Side-chain changes in a nanobody against a helix-turn-helix protein

The target is a helix-turn-helix domain-containing protein from Bacteroidales.

Target sequence: MRKELKVKKSPGDSYTETLLLLMQDMGIDEICRLRGLKPVTVYSHISQLIRERKYNDWSRFISVYEIEAVAKVTAAGGNMENPELKPIFEALGEKINYGKIRLALAVLSLNR

Starting nanobody, numbered sequentially along the chain: EVQLVESGGGVVQPGRSLRLSCAASGFTFSDYTDHWVRQAPGKGLEWIGNIGDGGSTNYNPSLKSLVTISRDDSTNTLYLQMNSLRAEDTAIYYCARIERRRGSSSRASAAIYWGKGTLVTVSS

Computed backbone of the complex, before any changes:
């Protein structure tokens, strides 16, 4: 049996579909399975939605402690707008994945 | 075959009201949420609000006072009522349905369907 999840002829951008699925109370793993996406891609969609103030429930996906860890490393490193993710990842001992780093940066951007 | 078809778009004067319809057919699931989304010229999609299968509604806070979403289950038709229309409300308006099966389903128990959109132009 092939219960293929089909998105027929979406009118818009990919991250708006992620928003609709978030509103259906889906988690990252469910969204990945439904849309055939990697977790880092879904985190990138959530990050963009947060930056645009279209989604505000980020605490479902990242803790304050993880955000604070990213903040310490990026405050020492300079540019907060488009920082290189690999140095941040390495500075955190590779314990926080790239998707969560993107999400943390998006949440931190709201304080400006 | 599953289909969503929007209607009711057109040219309206500022300050007027307009009701859009979205006729749904071919659906058999009882766990779903219907959404309205719009896209203004040169902009990305903007979520307007939703209505669940139990009738509960949620709205984009910036649009909450201007819109009302309802559904007539006997005709399987979703509605968007828009009041006090302004030029910035000019957009293509889409309906979407997300069907979801909760519980022990392994995967492929959810689906997203989009309508083709209806254009609303607010112009004097």
């Amino acid at each position: 049996m092939r219960k293929e999840l089909k998105v027929k002829k979406s009118p818009g951008d990919s991250y708006t579909e992620t928003l609709l699925l978030l509103m259906q109370d889906m988690g990252i793993d469910e969204i990945c399975r439904l849309r055939g996406l990697k977790p880092v891609t879904v985190y990138s969609h959530i990050s963009q939605l947060i930056r645009e103030r279209k989604y505000n429930d980020w605490s479902r996906f990242i803790s304050v402690y993880e955000i604070e860890a990213v903040a310490k490393v990026t405050a020492a490193g300079g540019n907060m707008e488009n920082p290189e993710l690999k140095p941040i990842f390495e500075a955190l001992g590779e314990k926080i994945n790239y998707g969560k780093i993107r999400l943390a940066l998006a949440v931190l951007s709201l304080n400006r | 075959e599953v289909q969503l078809v929007e209607s009711g778009g057109g040219v309206v004067q500022p300050g007027r009201s307009l009701r859009l319809s979205c006729a749904a057919s071919g659906f058999t699931f009882s766990d779903y949420t219907d959404h309205w989304v719009r896209q203004a010229p040169g902009k990305g999609l903007e979520w307007i609000g939703n209505i669940g299968d139990g009738g509960s509604t949620n709205y984009n806070p910036s649009l909450k006072s201007l819109v009302t979403i309802s559904r007539d289950d006997s005709t399987n038709t979703l509605y968007l009522q828009m009041n006090s229309l302004r030029a910035e409300d000019t957009a293509i308006y889409y309906c979407a349905r997300i069907e979801r099966r909760r519980g022990s389903s392994s995967r492929a128990s959810a689906a997203i369907y989009w309508g083709k959109g209806t254009l609303v132009t607010v112009s004097s």

However plausible they look, all structures and binding outcomes here are computed predictions, not measurements.

Trial 1. How does binding shift, if at all, on changing the binder's alanine 110 to tyrosine?

Result: Predicted binding shifts upward. In CDR3, Ala110 only grazes the target's Met26 and Leu34, whereas tyrosine rests against both and hydrogen-bonds to Glu30. The binder also repositions, and its His35 takes over from Thr33 in hydrogen-bonding to target Gln24, so the benefit may be partly indirect. This variant becomes the parent, the design on which further changes are made.

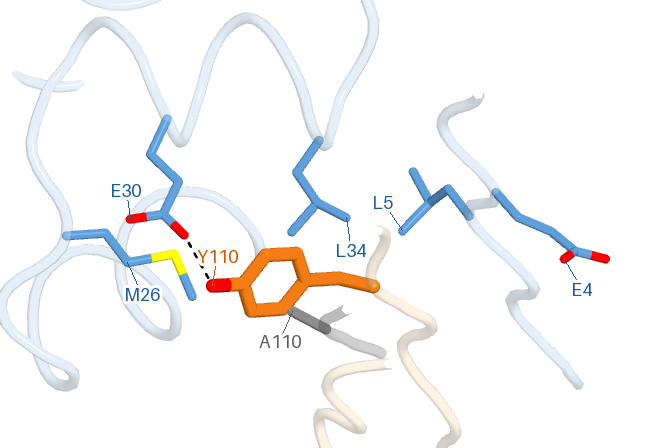
Alanine 110 to tyrosine near target Met26, Glu30 and Leu34, with the old side chain gray, the new one orange and target residues blue. These views use one predicted model apiece and draw its polar contacts as dashes; the description keeps to bonds found in a majority of the models.

Trial 2. Would changing arginine 107 to methionine make a stronger or a weaker candidate?

Result: Neither; it seems equivalent in the model. Methionine removes a positive CDR3 charge from beside the target's Arg33, and the pose moves. It only brushes that arginine, and relieving the apparent repulsion brings no clear benefit. The parent stays.

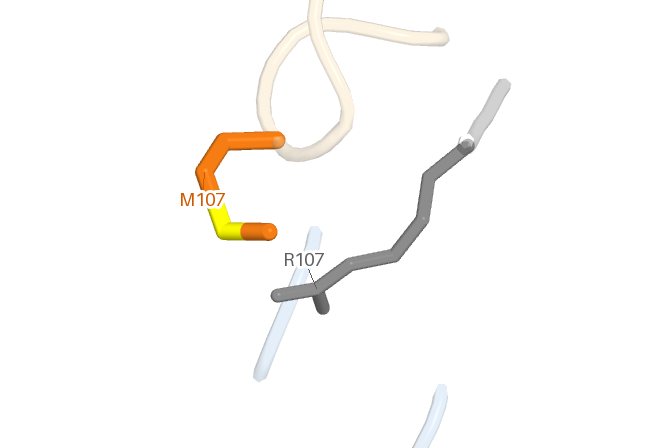
Arginine 107 to methionine, with the old binder laid onto the new pose and no target residue near enough to draw.

Trial 3. Would asparagine 58 to lysine be a gain or a loss for binding?

Result: A predicted gain. Asn58 in CDR2 has no lasting partner, while lysine lies against the target's Met23 and forms a salt bridge with Asp25. A long hydrocarbon stem with a positive tip probably suits this pairing of a nonpolar residue and an acid. Lys58 is carried forward.

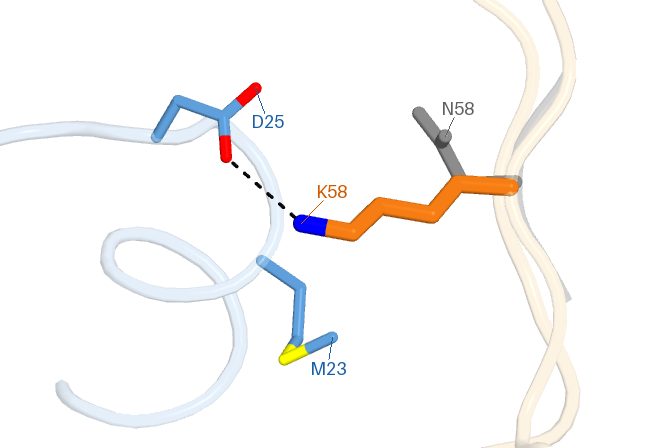
Asparagine 58 to lysine beside target Met23 and Asp25.

Trial 4. Is binding impaired by changing lysine 58 to glutamate?

Result: Yes, it is predicted to be severely impaired. The model cannot place this variant reliably, so its contacts are unknown. A likely cause is that the salt bridge to target Asp25 gives way to repulsion between two acids. The parent keeps lysine.

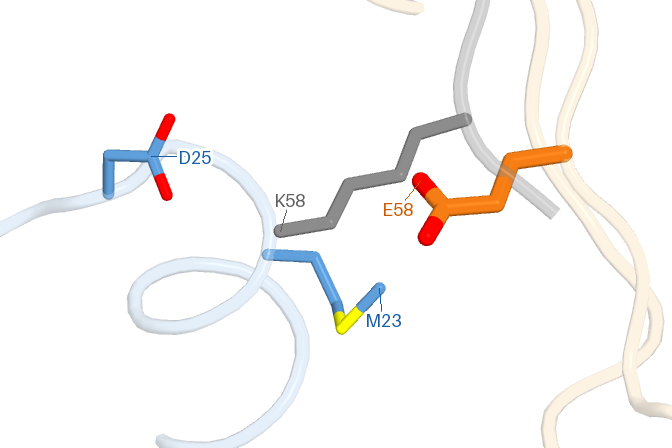
Lysine 58 to glutamate, with target Met23 and Asp25.

Trial 5. Does tyrosine 110 to arginine raise, lower or preserve binding?

Result: It preserves predicted binding. The parent's tyrosine leans on the target's Met26 and Leu34, while arginine settles against nothing. Those ring contacts therefore appear dispensable, and contacts alone do not explain why arginine does as well. Tyr110 stays.

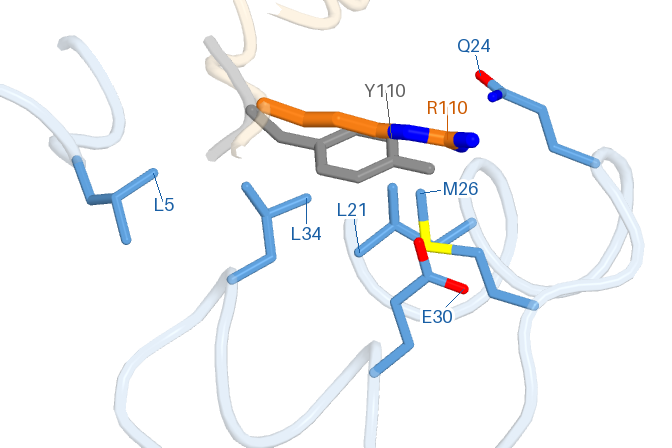
Tyrosine 110 to arginine, with target residues including Met26, Glu30 and Leu34.

Trial 6. Which way, if any, does binding shift with isoleucine 112 to aspartate?

Result: It shifts downward in the prediction. Both side chains at this CDR3 position touch the target's Glu17, but aspartate brings its own negative charge close to that acid. Repulsion is the probable cost, and the change is dropped.

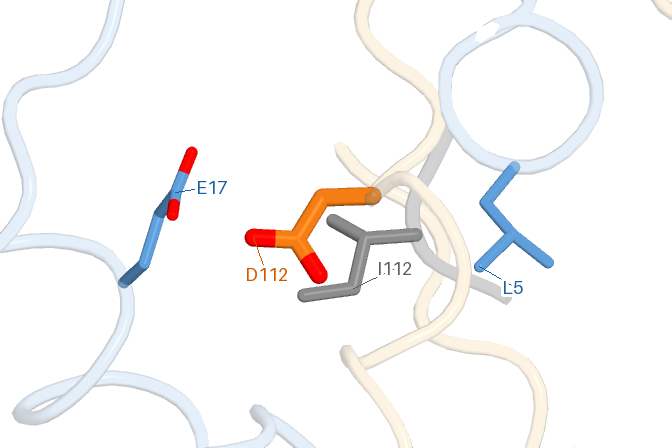
Isoleucine 112 to aspartate near target Leu5 and Glu17.

Trial 7. Would the isoleucine 112 to phenylalanine variant be a stronger or a weaker candidate?

Result: Neither; the two are computed to be about equal. Phenylalanine keeps the contact with target Glu17 and also reaches Leu21. The position seems to accept either uncharged, hydrophobic side chain without rewarding the extra reach. The parent retains Ile112.

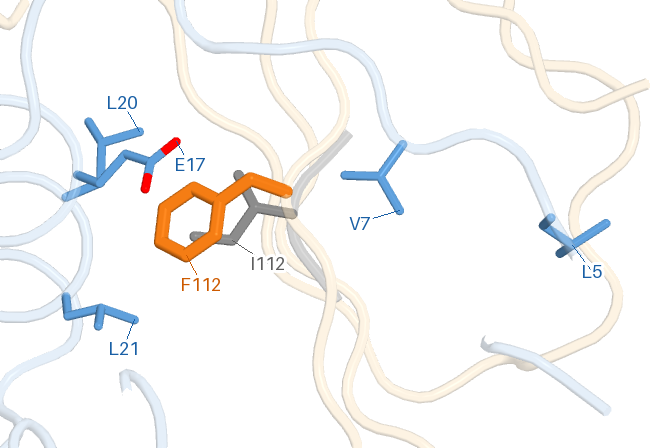
Isoleucine 112 to phenylalanine, with target residues including Glu17, Leu20 and Leu21.

Trial 8. Would histidine 35 to asparagine, together with isoleucine 98 to methionine, be a gain or a loss?

Result: A loss in predicted binding. In CDR1, Asn35 still meets target Leu20 but lacks histidine's packing and hydrogen bond with Gln24, which bonds to the binder's Thr33 instead. In CDR3, Met98 keeps isoleucine's contacts with target Leu20, Leu21 and Gln24. The contacts point toward position 35, but the two effects cannot be separated. Neither change is kept.

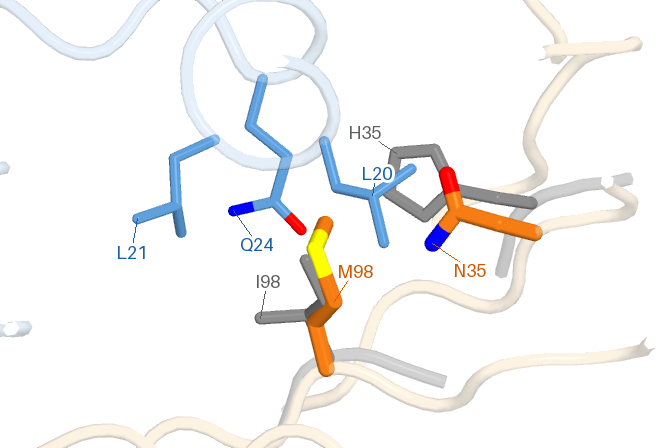
Histidine 35 to asparagine and isoleucine 98 to methionine, with target Leu20, Leu21 and Gln24.

Trial 9. Is binding impaired by changing lysine 58 to tryptophan?

Result: Yes, modelled binding is impaired. Tryptophan gives up both the contact with target Met23 and the salt bridge to Asp25, and finds no stable replacement. A large neutral ring apparently cannot stand in for a flexible, positive side chain. Lys58 remains.

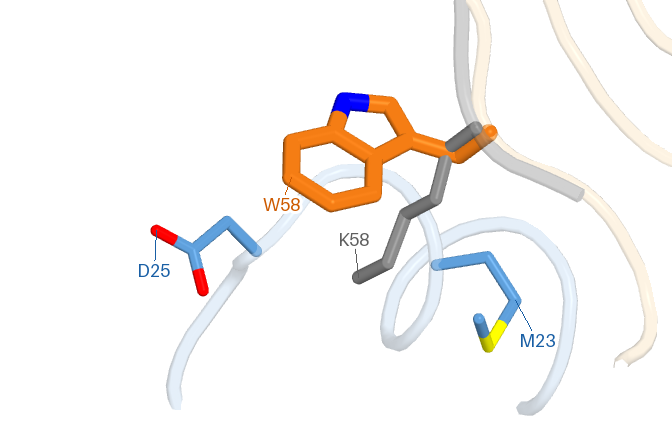
Lysine 58 to tryptophan, with target Met23 and Asp25.

Trial 10. Does phenylalanine 29 to tyrosine raise, lower or preserve binding?

Result: It is expected to preserve it. Neither ring at this CDR1 position engages the target consistently, so the added hydroxyl presumably has nothing to offer the interface. The parent is unchanged.

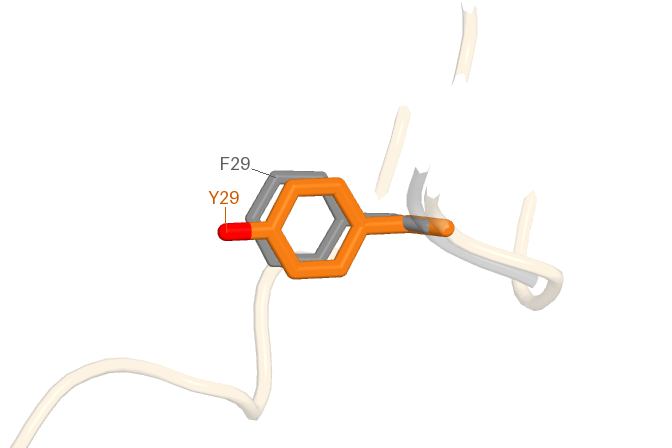
Phenylalanine 29 to tyrosine, with no target residue close enough to show.

Trial 11. How does binding shift, if at all, with asparagine 50 to methionine plus tyrosine 113 to glutamate?

Result: Computed binding shifts upward. In CDR2, Asn50 hydrogen-bonds to the backbone of target Met23; methionine trades that bond for close contact with Met23 and Gln24. Position 113 in CDR3 has no regular target partner before or after. Better packing against the target helix is a plausible explanation, though neither change is tested alone. Both enter the parent.

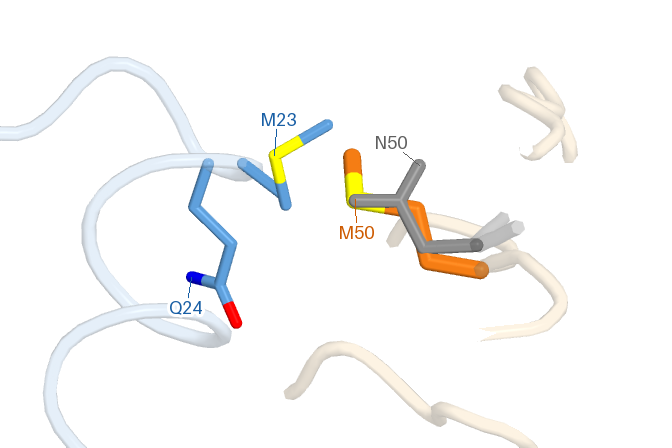
Asparagine 50 to methionine beside target Met23 and Gln24.

Trial 12. Would changing histidine 35 to tyrosine make a stronger or a weaker candidate?

Result: Weaker, the prediction suggests. Tyrosine still touches target Leu20 and hydrogen-bonds to Gln24, and it adds a bond to the Leu20 backbone. However, it no longer nestles against Gln24. The larger ring may fit less well, a reminder that an extra hydrogen bond need not improve a design. His35 stays.

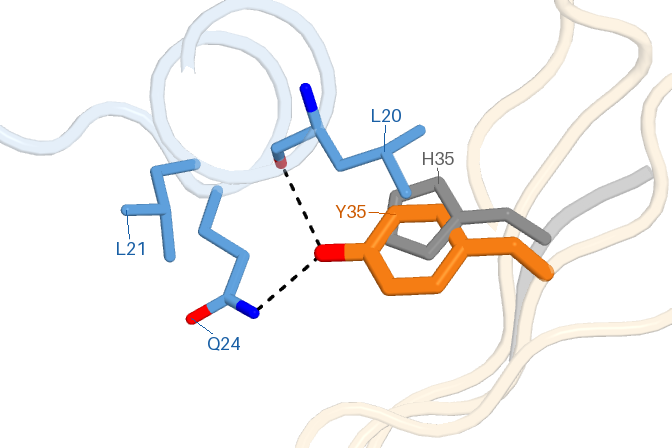
Histidine 35 to tyrosine, with target Leu20, Leu21 and Gln24.

Trial 13. Would histidine 35 to leucine be a gain or a loss for binding?

Result: A large predicted loss. Leucine keeps the contact with target Leu20 but neither rests against Gln24 nor has a polar group to bond with it. The binder's Thr33 picks up a bond to Gln24, while its Ile98 loses touch with target Leu21. Histidine's combination of shape and polarity seems to matter, and the parent keeps it.

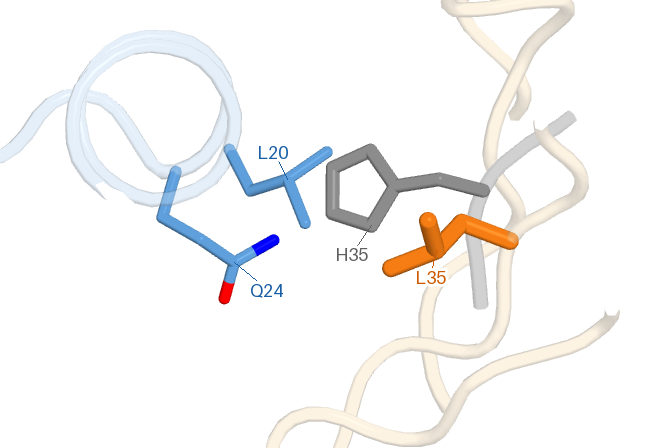
Histidine 35 to leucine near target Leu20 and Gln24.

Trial 14. Is binding impaired by threonine 33 to serine combined with tyrosine 110 to phenylalanine?

Result: No, it is predicted to be preserved. In CDR1, the smaller serine only skims target Gln24, where threonine sits snugly. Phe110 keeps the contact with target Leu34 and adds Leu21, and the binder's Trp114 gains contact with Glu17. The lost methyl and hydroxyl may both be unimportant, or small effects may cancel. Neither change is adopted.

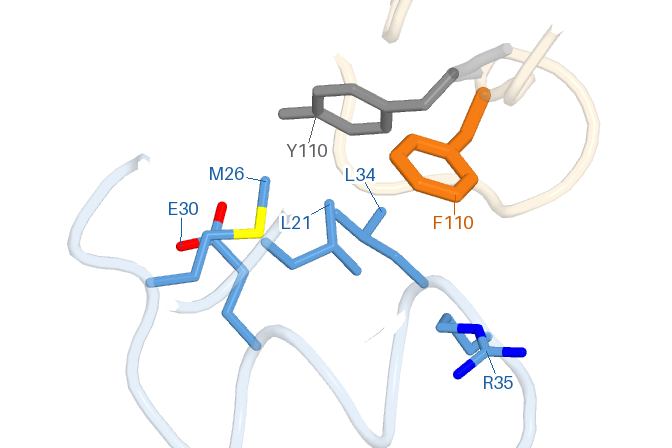
Tyrosine 110 to phenylalanine, with target residues including Leu21, Met26 and Leu34.

Trial 15. Does isoleucine 98 to phenylalanine raise, lower or preserve binding?

Result: It preserves modelled binding. Isoleucine touches target Leu20 and Leu21, whereas the ring meets Leu21, Gln24 and Met26. The binder's Ile112 now covers Leu20, and its Tyr110 hydrogen-bonds to target Glu17 and Arg35. This looks like an exchange of one workable arrangement for another, and Ile98 stays.

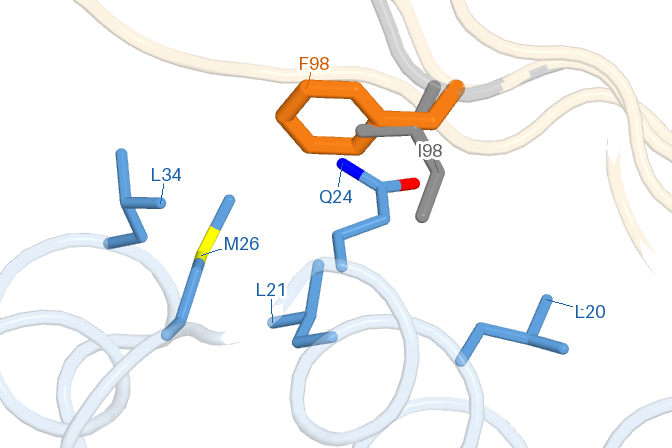
Isoleucine 98 to phenylalanine, with target residues including Leu20, Leu21, Gln24 and Met26.

Trial 16. Which way, if any, does binding shift with alanine 96 to leucine?

Result: Predicted binding shifts sharply downward. Ala96 in CDR3 scarcely reaches target Leu20, and leucine makes fuller contact. Yet the binder's His35 and Met50 lose their packing against target Gln24, and Ile98 loses Leu21, although Thr33 gains a bond to Gln24. The added bulk probably props neighboring side chains away from the helix. The change is dropped.

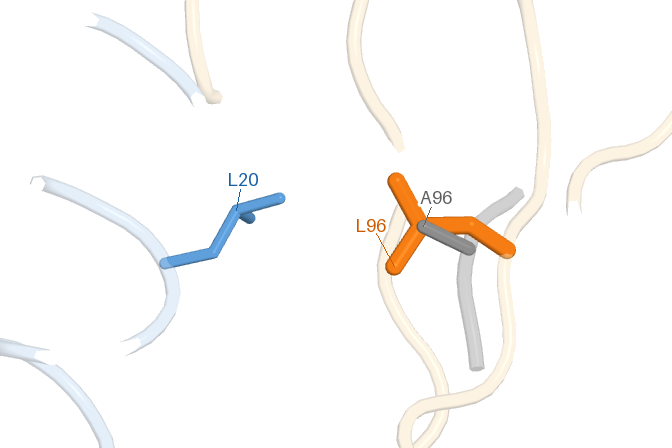
Alanine 96 to leucine beside target Leu20.

The best design overall is the parent from trial 11, carrying asparagine 50 to methionine, asparagine 58 to lysine, alanine 110 to tyrosine and tyrosine 113 to glutamate. It ranks far above the start in predicted binding, with moderate confidence in the modelled interface.

Final sequence: EVQLVESGGGVVQPGRSLRLSCAASGFTFSDYTDHWVRQAPGKGLEWIGMIGDGGSTKYNPSLKSLVTISRDDSTNTLYLQMNSLRAEDTAIYYCARIERRRGSSSRASYAIEWGKGTLVTVSS

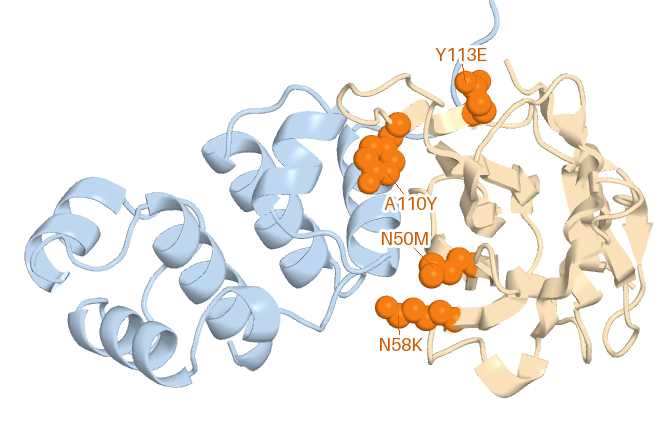
The whole final complex, with the target pale blue, the binder pale orange and side chains that differ from the start as orange spheres.

What does this target want from a binder? The predictions favor a close fit around its helical Leu20, Leu21, Met23 and Gln24, with a positive charge beside Asp25 in the adjoining loop. On the binder, the clearest preferences are His35, which both lies against Gln24 and hydrogen-bonds to it, Lys58 for the salt bridge, and a small residue at 96. Met50 is favored in company with Glu113. The framework residues Leu45, Trp47, Tyr94 and Trp114 also contact the target, though no trial varies them.

Binder positions 98 and 112 accept isoleucine or phenylalanine. At 110, tyrosine outranks alanine, and the other large side chains tried do about as well. The predictions disfavor acids facing target Asp25 or Glu17, tryptophan at 58, the tested replacements for His35, and added bulk at 96.